# Designing a minibinder for a YdhG-like domain

How can a small protein cover exposed aromatic rings while also satisfying the polar groups among them? An 86-residue minibinder faces that problem on a YdhG-like domain-containing protein from Hyphomicrobiales. All structures and binding effects here are computed estimates that experiments would have to confirm.

Target sequence: MPDAETATAQIDAHIEALAPAFREAMQHLRAVIRAAAPEAEEIITYAMPGIGLEGPLVSYCAFKTHCSLFPMGNSVFTGMEDEIAPWRTSKGTLQFTPDAPLPDALVIRIVKARIAENIARTAQRKARRRSPKA

Starting binder: QEKNYPYDVAKISENTFVAEIPAGKDAALLENKDGKVRVLLLDSDDKDDDIEFDAKDASSSVSGYSKDLQEAIIEILEELGLIESQ

A model of the two together, with the target as the first chain:
Amino acid sequence: MPDAETATAQIDAHIEALAPAFREAMQHLRAVIRAAAPEAEEIITYAMPGIGLEGPLVSYCAFKTHCSLFPMGNSVFTGMEDEIAPWRTSKGTLQFTPDAPLPDALVIRIVKARIAENIARTAQRKARRRSPKA
Amino acid sequence: QEKNYPYDVAKISENTFVAEIPAGKDAALLENKDGKVRVLLLDSDDKDDDIEFDAKDASSSVSGYSKDLQEAIIEILEELGLIESQ
């Protein structure tokens, strides 16, 4: 991919190159992620499609036999361990297939939790720069 | 030509791959550009460093990783043709 191309153009090209079932599943996942984070920008991170607001939110990729969602932060799963268990393959990876996609509501919840984490982190960093001495 | 890799991989370009690695990581970006190999690890909770090294120095360059991660990284770099077999 050209380095000067927008992340959106690079993600378009990545998804367009996929086999039809994977392309449809990835187009749907991308649309759900973008709708959950309308203020966020698309990014490329680890050479993968992703989205960012106050830093990376999630990344995602199609592999040979499945697709993966990487929430980019392990604390985002706190309080939803049972809900994600059917798709969780590692500490920070949810895997799915075109035949058995992640539920939209779960994707939305993950993205919104990541937004809240990033906003809180930015606020904490600003507070540390102004922190009163003990 | 299809190969049977020990891990699931996505080919990004001729010399750049993303692999899902079970040795305590979610994924790794693996690439070789002009004999320089990069390993970038996706794991927000892990303190393992990303590394870059000459392809011939792979074994010594990964020695700071856990044994399971060293074995996984070397194996997949060899299988992807990003370094020569050890």
């Amino acid at each position: 991919m050209p380095d000067a191309e927008t992340a959106t153009a690079q993600i378009d090209a990545h998804i367009e190159a996929l086999a039809p079932a994977f392309r449809e599943a990835m187009q749907h996942l991308r649309a759900v992620i973008r709708a959950a984070a309308p203020e966020a920008e698309e990014i490329i991170t680890y050479a993968m499609p992703g989205i960012g607001l106050e830093g990376p939110l999630v990344s995602y990729c199609a592999f040979k036999t499945h697709c993966s969602l990487f929430p980019m932060g392990n604390s985002v799963f706190t309080g939803m361990e049972d809900e994600i268990a059917p798709w969780r393959t590692s500490k920070g990876t949810l895997q799915f297939t075109p035949d058995a996609p992640l539920p939209d509501a779960l994707v939305i919840r993950i993205v919104k939790a990541r937004i809240a984490e990033n906003i809180a982190r930015t606020a904490q960093r600003k507070a540390r720069r102004r922190s009163p001495k003990a | 030509q299809e190969k049977n890799y020990p891990y699931d991989v996505a080919k990004i370009s001729e010399n750049t791959f993303v692999a899902e690695i079970p040795a305590g990581k979610d994924a790794a970006l693996l690439e070789n550009k002009d004999g320089k190999v990069r390993v970038l690890l996706l794991d927000s909770d892990d303190k393992d460093d990303d590394i870059e090294f000459d392809a011939k120095d792979a074994s010594s360059s990964v020695s700071g990783y856990s044994k399971d991660l060293q074995e996984a990284i070397i194996e997949i770099l060899e299988e992807l043709g990003l370094i020569e077999s050890q």

Each round makes replacements in the binder and compares the result with the reference, the best design so far.

## The strands facing target F63 and F70

Suppose A10R, I12L and D45T enter the starting binder. What happens to binding? It is predicted to weaken greatly. Originally, A10 rests against target F63, I12 meets target A47, and D45 forms a salt bridge with target K91. The variant has no reliable placement. Arginine may crowd the ring and threonine cannot keep the charge pair, but neither effect is isolated.

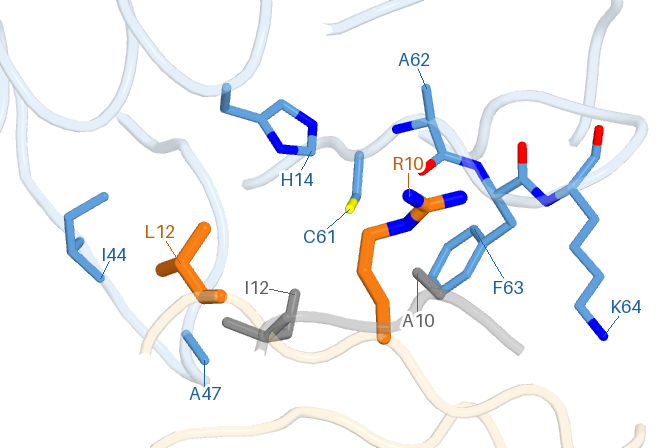
A10R and I12L near target A47 and F63, with old side chains gray, new ones orange and target residues blue. Each close-up shows one of several predicted models, with close polar atoms joined by dashes; only those that persist from model to model count as bonds in the text.

Do E2R, A10S and L42I make the binder stickier? No, it is predicted to be less sticky. R2 loses the salt bridge to target K64. S10 keeps target F63 and hydrogen-bonds to the backbone of A62, while I42 trades target Y46 and M72 for G92, retaining F70. The binder shifts, and its D26 loses hydrogen bonds to target S90 and G92.

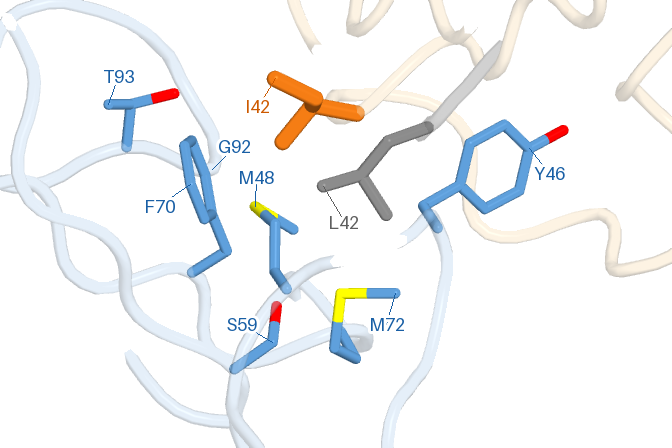
L42I near target Y46, F70, M72 and G92.

Are A10L, E20K and L41M a help or a hindrance? A major predicted hindrance, with no dependable complex. Binder E20 normally lies against target F63 and F70 and hydrogen-bonds to H66, S68 and Q95. Lysine cannot accept those bonds, and L10 may crowd target F63. Binder L41 bonds to target Y46 through its backbone, which methionine could in principle preserve.

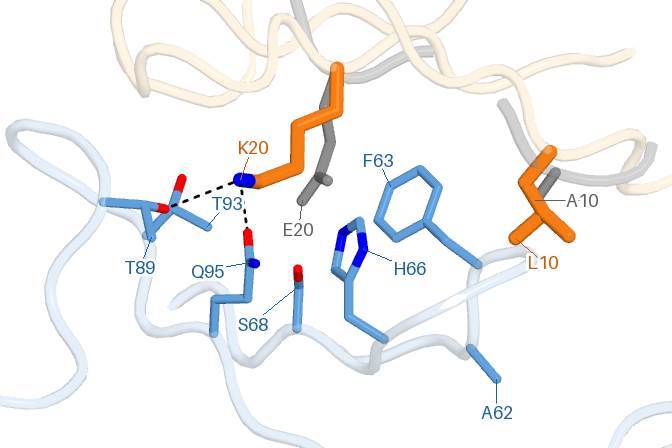
E20K and A10L near target F63, H66, S68 and Q95.

Do E20P, A27I and L29M damage the interface? Yes, binding likely suffers. I27 still meets target F70 and M29 still meets target Y46, but P20 keeps only target F63. Proline has no carboxylate for the hydrogen bonds and fits poorly in strands, which probably contributes to the loss.

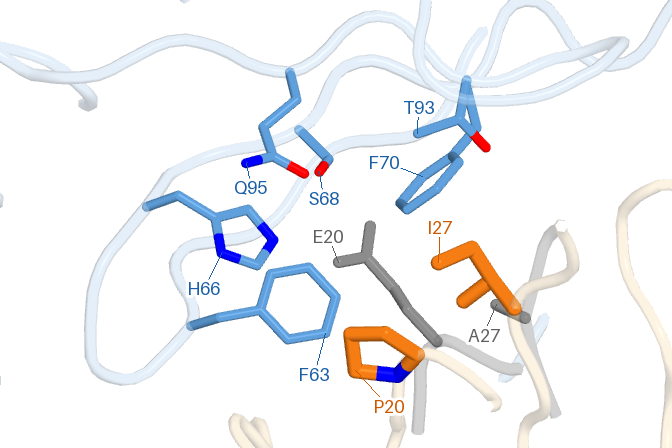
E20P and A27I near target F63, H66, S68 and F70.

What if the binder takes E20F, L42I and S44G? Binding probably weakens. F20 lies against target F70 and T93 but makes none of glutamate's hydrogen bonds, suggesting that a nonpolar ring is a poor exchange. I42 retains only target F70, and position 44 stays peripheral, near target N74.

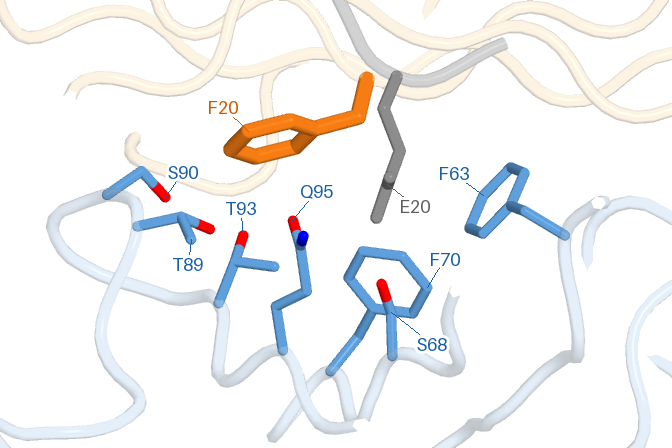
E20F near target F63, S68, F70 and T93.

## Around target Y46 and the neighboring loops

Is the binder stickier with D8S, I12L and E31Y? Yes, by prediction, and all three carry forward into a new reference. Position 8 moves from target H66 to F63, and position 12 from target A47 to H14 and I44. Y31 covers target Y46 and A47, where glutamate had no lasting contact.

As the binder shifts, its T16 reaches target A47 and its L29 adds target M48 and F70, while D26 loses its bonds to target S90 and G92. Broader nonpolar coverage plausibly outweighs that loss. Since I12L also appears in the first round, its company evidently matters.

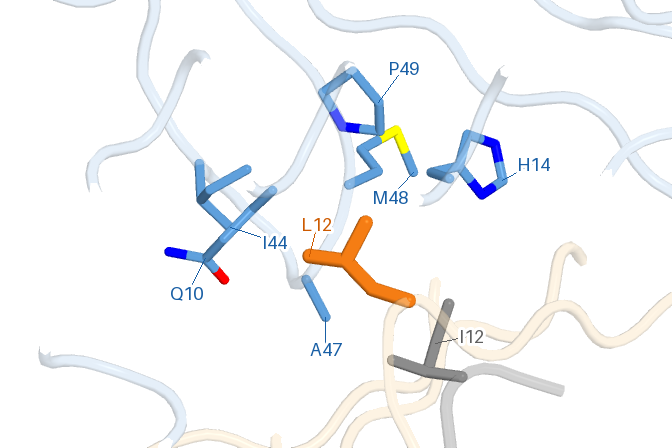
I12L near target H14, I44, A47 and P49.

What is the verdict on L42S, D45R and K47S? A predicted hindrance. S42 gives up target F70, and S47 loses target M72 and a hydrogen bond to N74. R45 reaches target M72 and the backbone of P71, but forfeits the salt bridge to K91. The new contacts apparently fail to repay these losses.

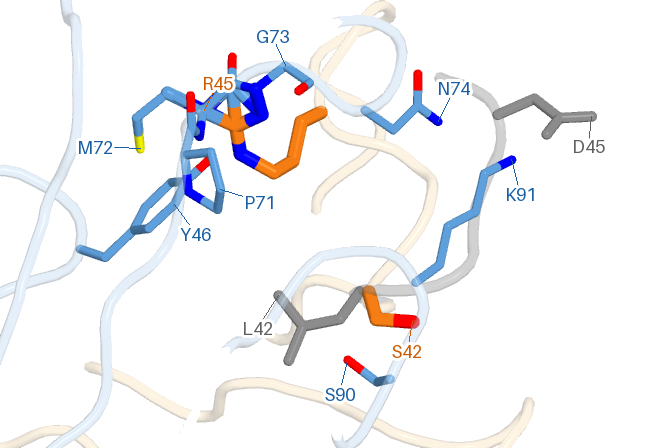
D45R and L42S near target P71, M72 and K91, with the old binder laid onto the new pose.

Is the interface harmed by P6S, V9I and S44Y? Yes, predicted binding suffers badly. Position 6 stays out of contact and position 9 only grazes target F63. Y44, replacing a marginal serine, settles against target Y46, F70 and M72. The binder shifts and recovers its D26 bonds, but L12 loses target H14, T16 loses target A47 and L29 loses target M48. The bulky ring may pull the binder out of a better position.

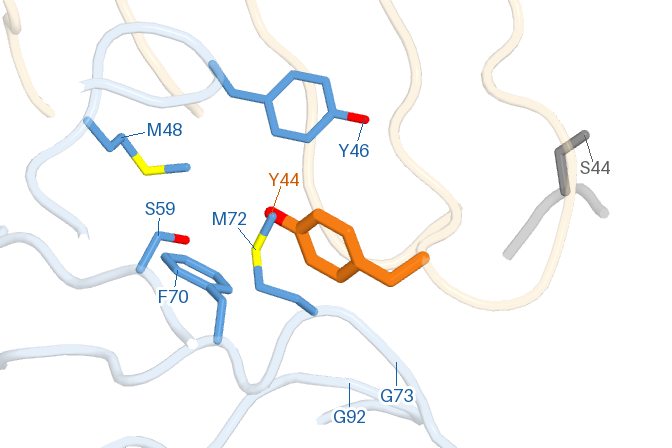
S44Y near target Y46, F70 and M72, with the old binder laid onto the new pose.

## The rim and center of the binder's sheet

Suppose the replacements are V9I, P22S and D48E. How does binding respond? It likely improves, and this design becomes the reference, keeping all three. The contacts do not explain the gain: I9 brushes target F63 as valine does, and positions 22 and 48 have no lasting target contact before or after.

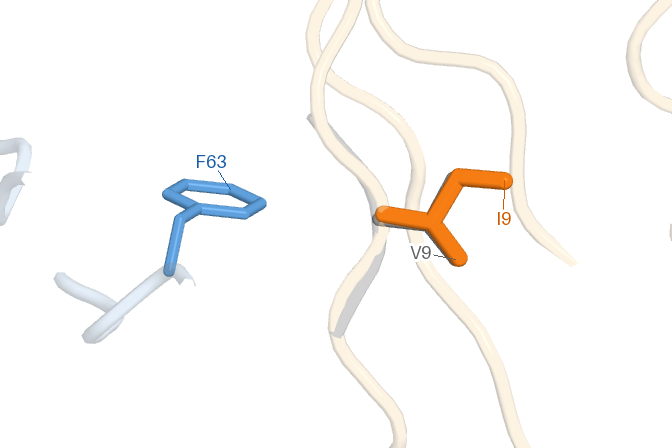
V9I beside target F63.

Do V18E, A27Q and L29W give a stickier binder? No, predicted binding is far weaker, and no convincing arrangement emerges. In the reference, V18 covers target M48 and F63, L29 spans target Y46, M48 and F70, and A27 only skims target S90. Burying a charge at 18 or fitting tryptophan at 29 could each disrupt this nonpolar center.

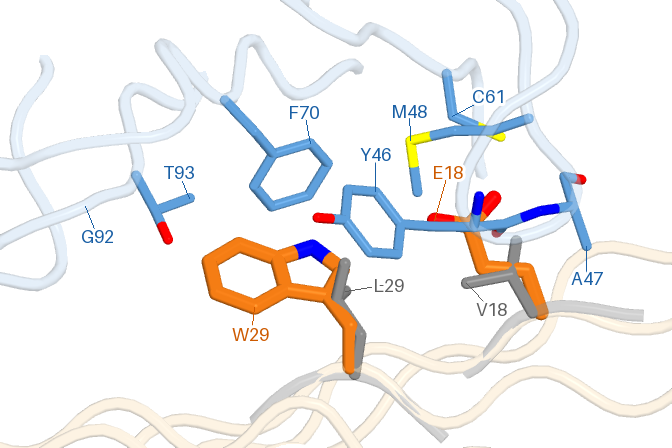
V18E and L29W near target Y46, M48 and F70, with the variant laid onto the earlier pose.

Would I9V, E20L and D43S help or hinder? They are expected to hinder. L20 preserves contact with target F63 and F70 but loses the bonds to H66, S68 and Q95, again suggesting that glutamate's polar tip matters. S43 loses a backbone bond to target N74 and most of its contact with K91. V9 remains marginal, and binder V18 slips off target F63.

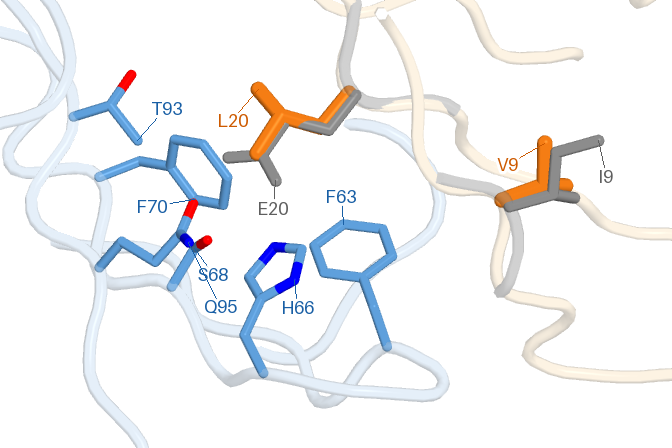
E20L and I9V near target F63, H66, S68 and Q95.

Do E20P, L40I and L42S hurt binding? Yes, severely in the prediction, which finds no trustworthy binding position. The reference uses E20 for its hydrogen bonds, L40 to meet target Y46 and L42 to meet target F70. Proline and serine probably remove polar and nonpolar support together, while isoleucine's share is unclear.

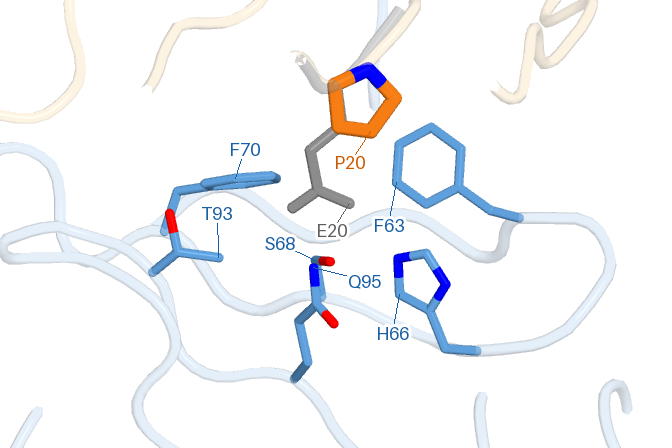
E20P near target H66, S68 and Q95, with the variant laid onto the earlier pose.

## The first two strands and the surface around target A47

What happens with L12N, L29F and L42I? Binding is predicted to fall sharply. L12 nestles among target H14, I44 and P49, whereas N12 hydrogen-bonds to H14 and the backbone of A47. In the shifted complex, F29 keeps target F70 but loses Y46 and M48, and I42 loses its hold on F70. The new bonds seem poor compensation for so much uncovered nonpolar surface.

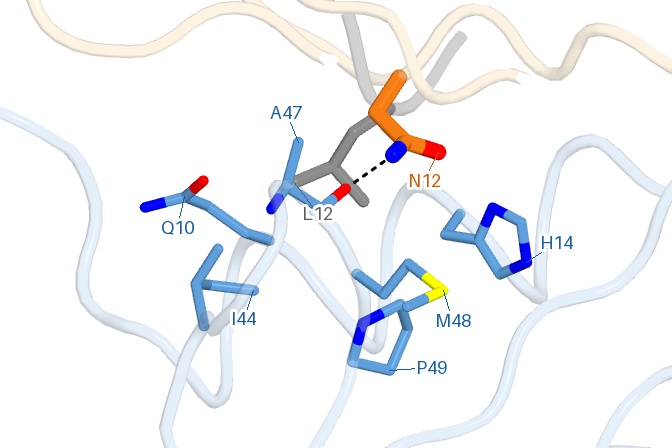
L12N near target H14, I44, A47 and P49.

Does the binder grip more tightly with I9K, F17H and D50A? No, its predicted grip loosens. Positions 9 and 17 still only graze target F63 and A47, respectively, and position 50 loses a faint contact with target Y46. Binder V18 leaves target F63, though backbone bonds form to target G92 and N74. These mixed changes offer no clear explanation.

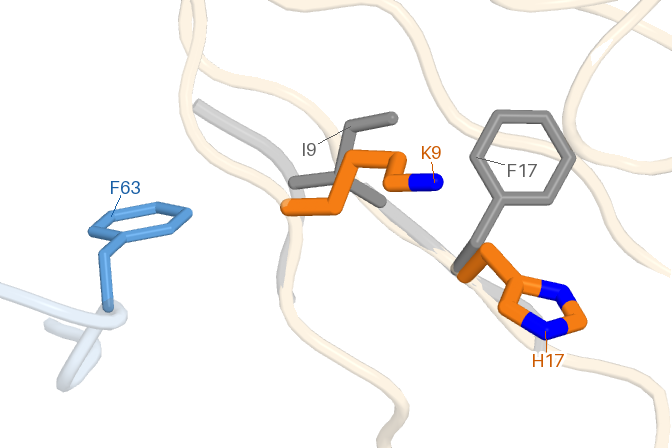
I9K and F17H, with target F63 drawn.

Are L12K, T16D and L42F an asset or a liability? A predicted liability. K12 abandons target H14, I44 and P49, and D16 retains little of threonine's contact with target A47. F42 adds target M72 to F70, but binder V18 loses target F63. Charged side chains seem ill suited to this largely nonpolar edge.

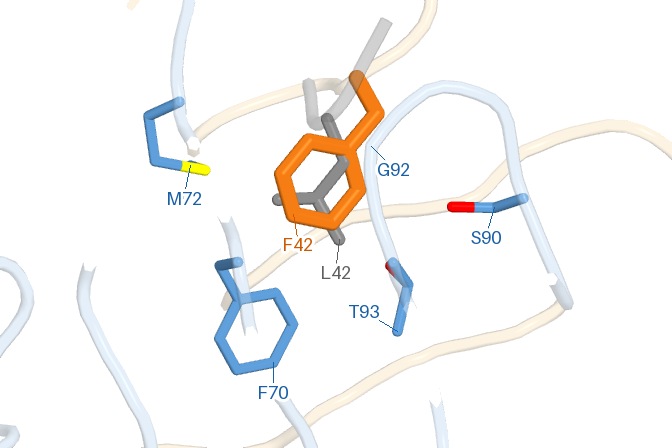
L42F near target F70 and M72.

Do S8H, V18L and Y31V weaken the interface? Yes, predicted binding suffers greatly. H8 adds target H66 and L18 adds target C61, while V31 keeps target Y46 but loses A47. Elsewhere, binder L12 loses target H14 and P49, and binder T16 loses target A47. Larger residues at 8 and 18 may prop this edge away, or the missing tyrosine may leave it unsupported.

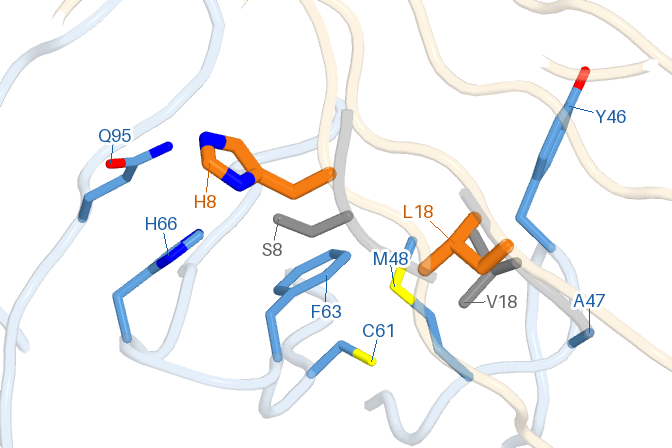
V18L and S8H near target M48, C61, F63 and H66.

Suppose T16V, V18K and D43Y are introduced. What becomes of binding? It probably weakens greatly, and the complex cannot be modelled with confidence. In the reference, T16 meets target A47, D43 engages target N74 and K91, and V18 sits against target M48 and F63. A buried lysine at 18 is a plausible cause, echoing the glutamate variant, though neither is tested alone.

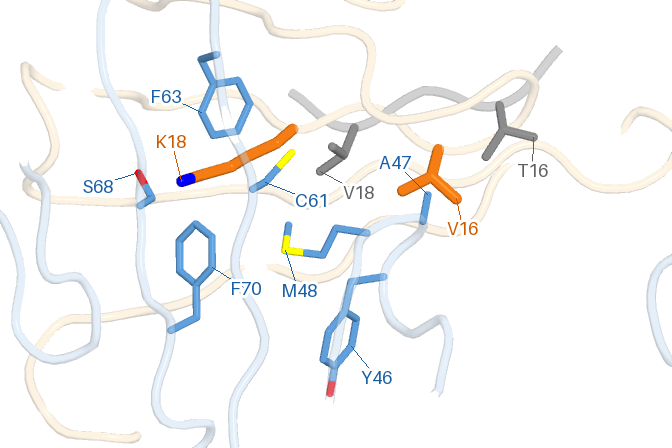
V18K and T16V near target A47, M48 and F63, with the variant laid onto the earlier pose.

## The whole interface

Which design comes out best? The reference from round nine, carrying D8S, V9I, I12L, P22S, E31Y and D48E. Its predicted binding is far better than the starting binder's, and its interface is modelled with confidence.

Final binder: QEKNYPYSIAKLSENTFVAEISAGKDAALLYNKDGKVRVLLLDSDDKEDDIEFDAKDASSSVSGYSKDLQEAIIEILEELGLIESQ

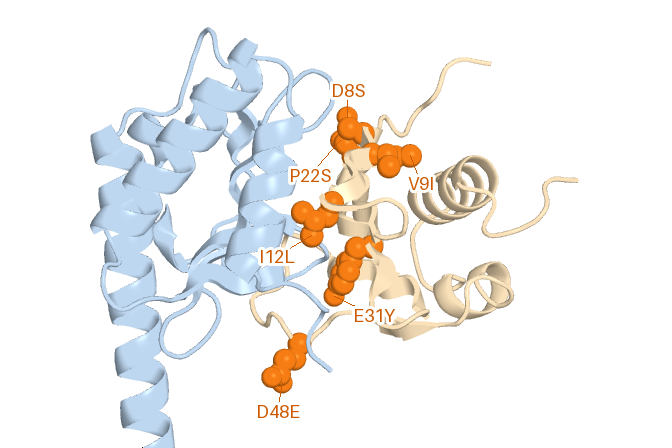
The final complex, with the target pale blue, the binder pale orange and changed side chains as orange spheres.

What does this target want from a binder? The predictions favor a nonpolar center, with binder V18, L29, L40 and L42 covering target Y46, M48, F63 and F70. Beside it, they favor glutamate at 20, whose stem lies against the rings while its tip bonds to target H66, S68 and Q95.

Around that center, the favored binder has small S8 and A10 against target F63, leucine at 12 among target H14, I44 and P49, T16 on target A47, and tyrosine at 31 over target Y46 and A47. Binder D43 and K47 add backbone bonds to target N74 and Y46, respectively.

Because replacements come in groups, individual preferences remain inferences. The predictions argue against replacing E20, putting charges at 12 or 18, adding bulk at 10, 29 or 44, and shrinking L42. They also disfavor new contacts that come at the cost of the hold around target H14, A47 and M48.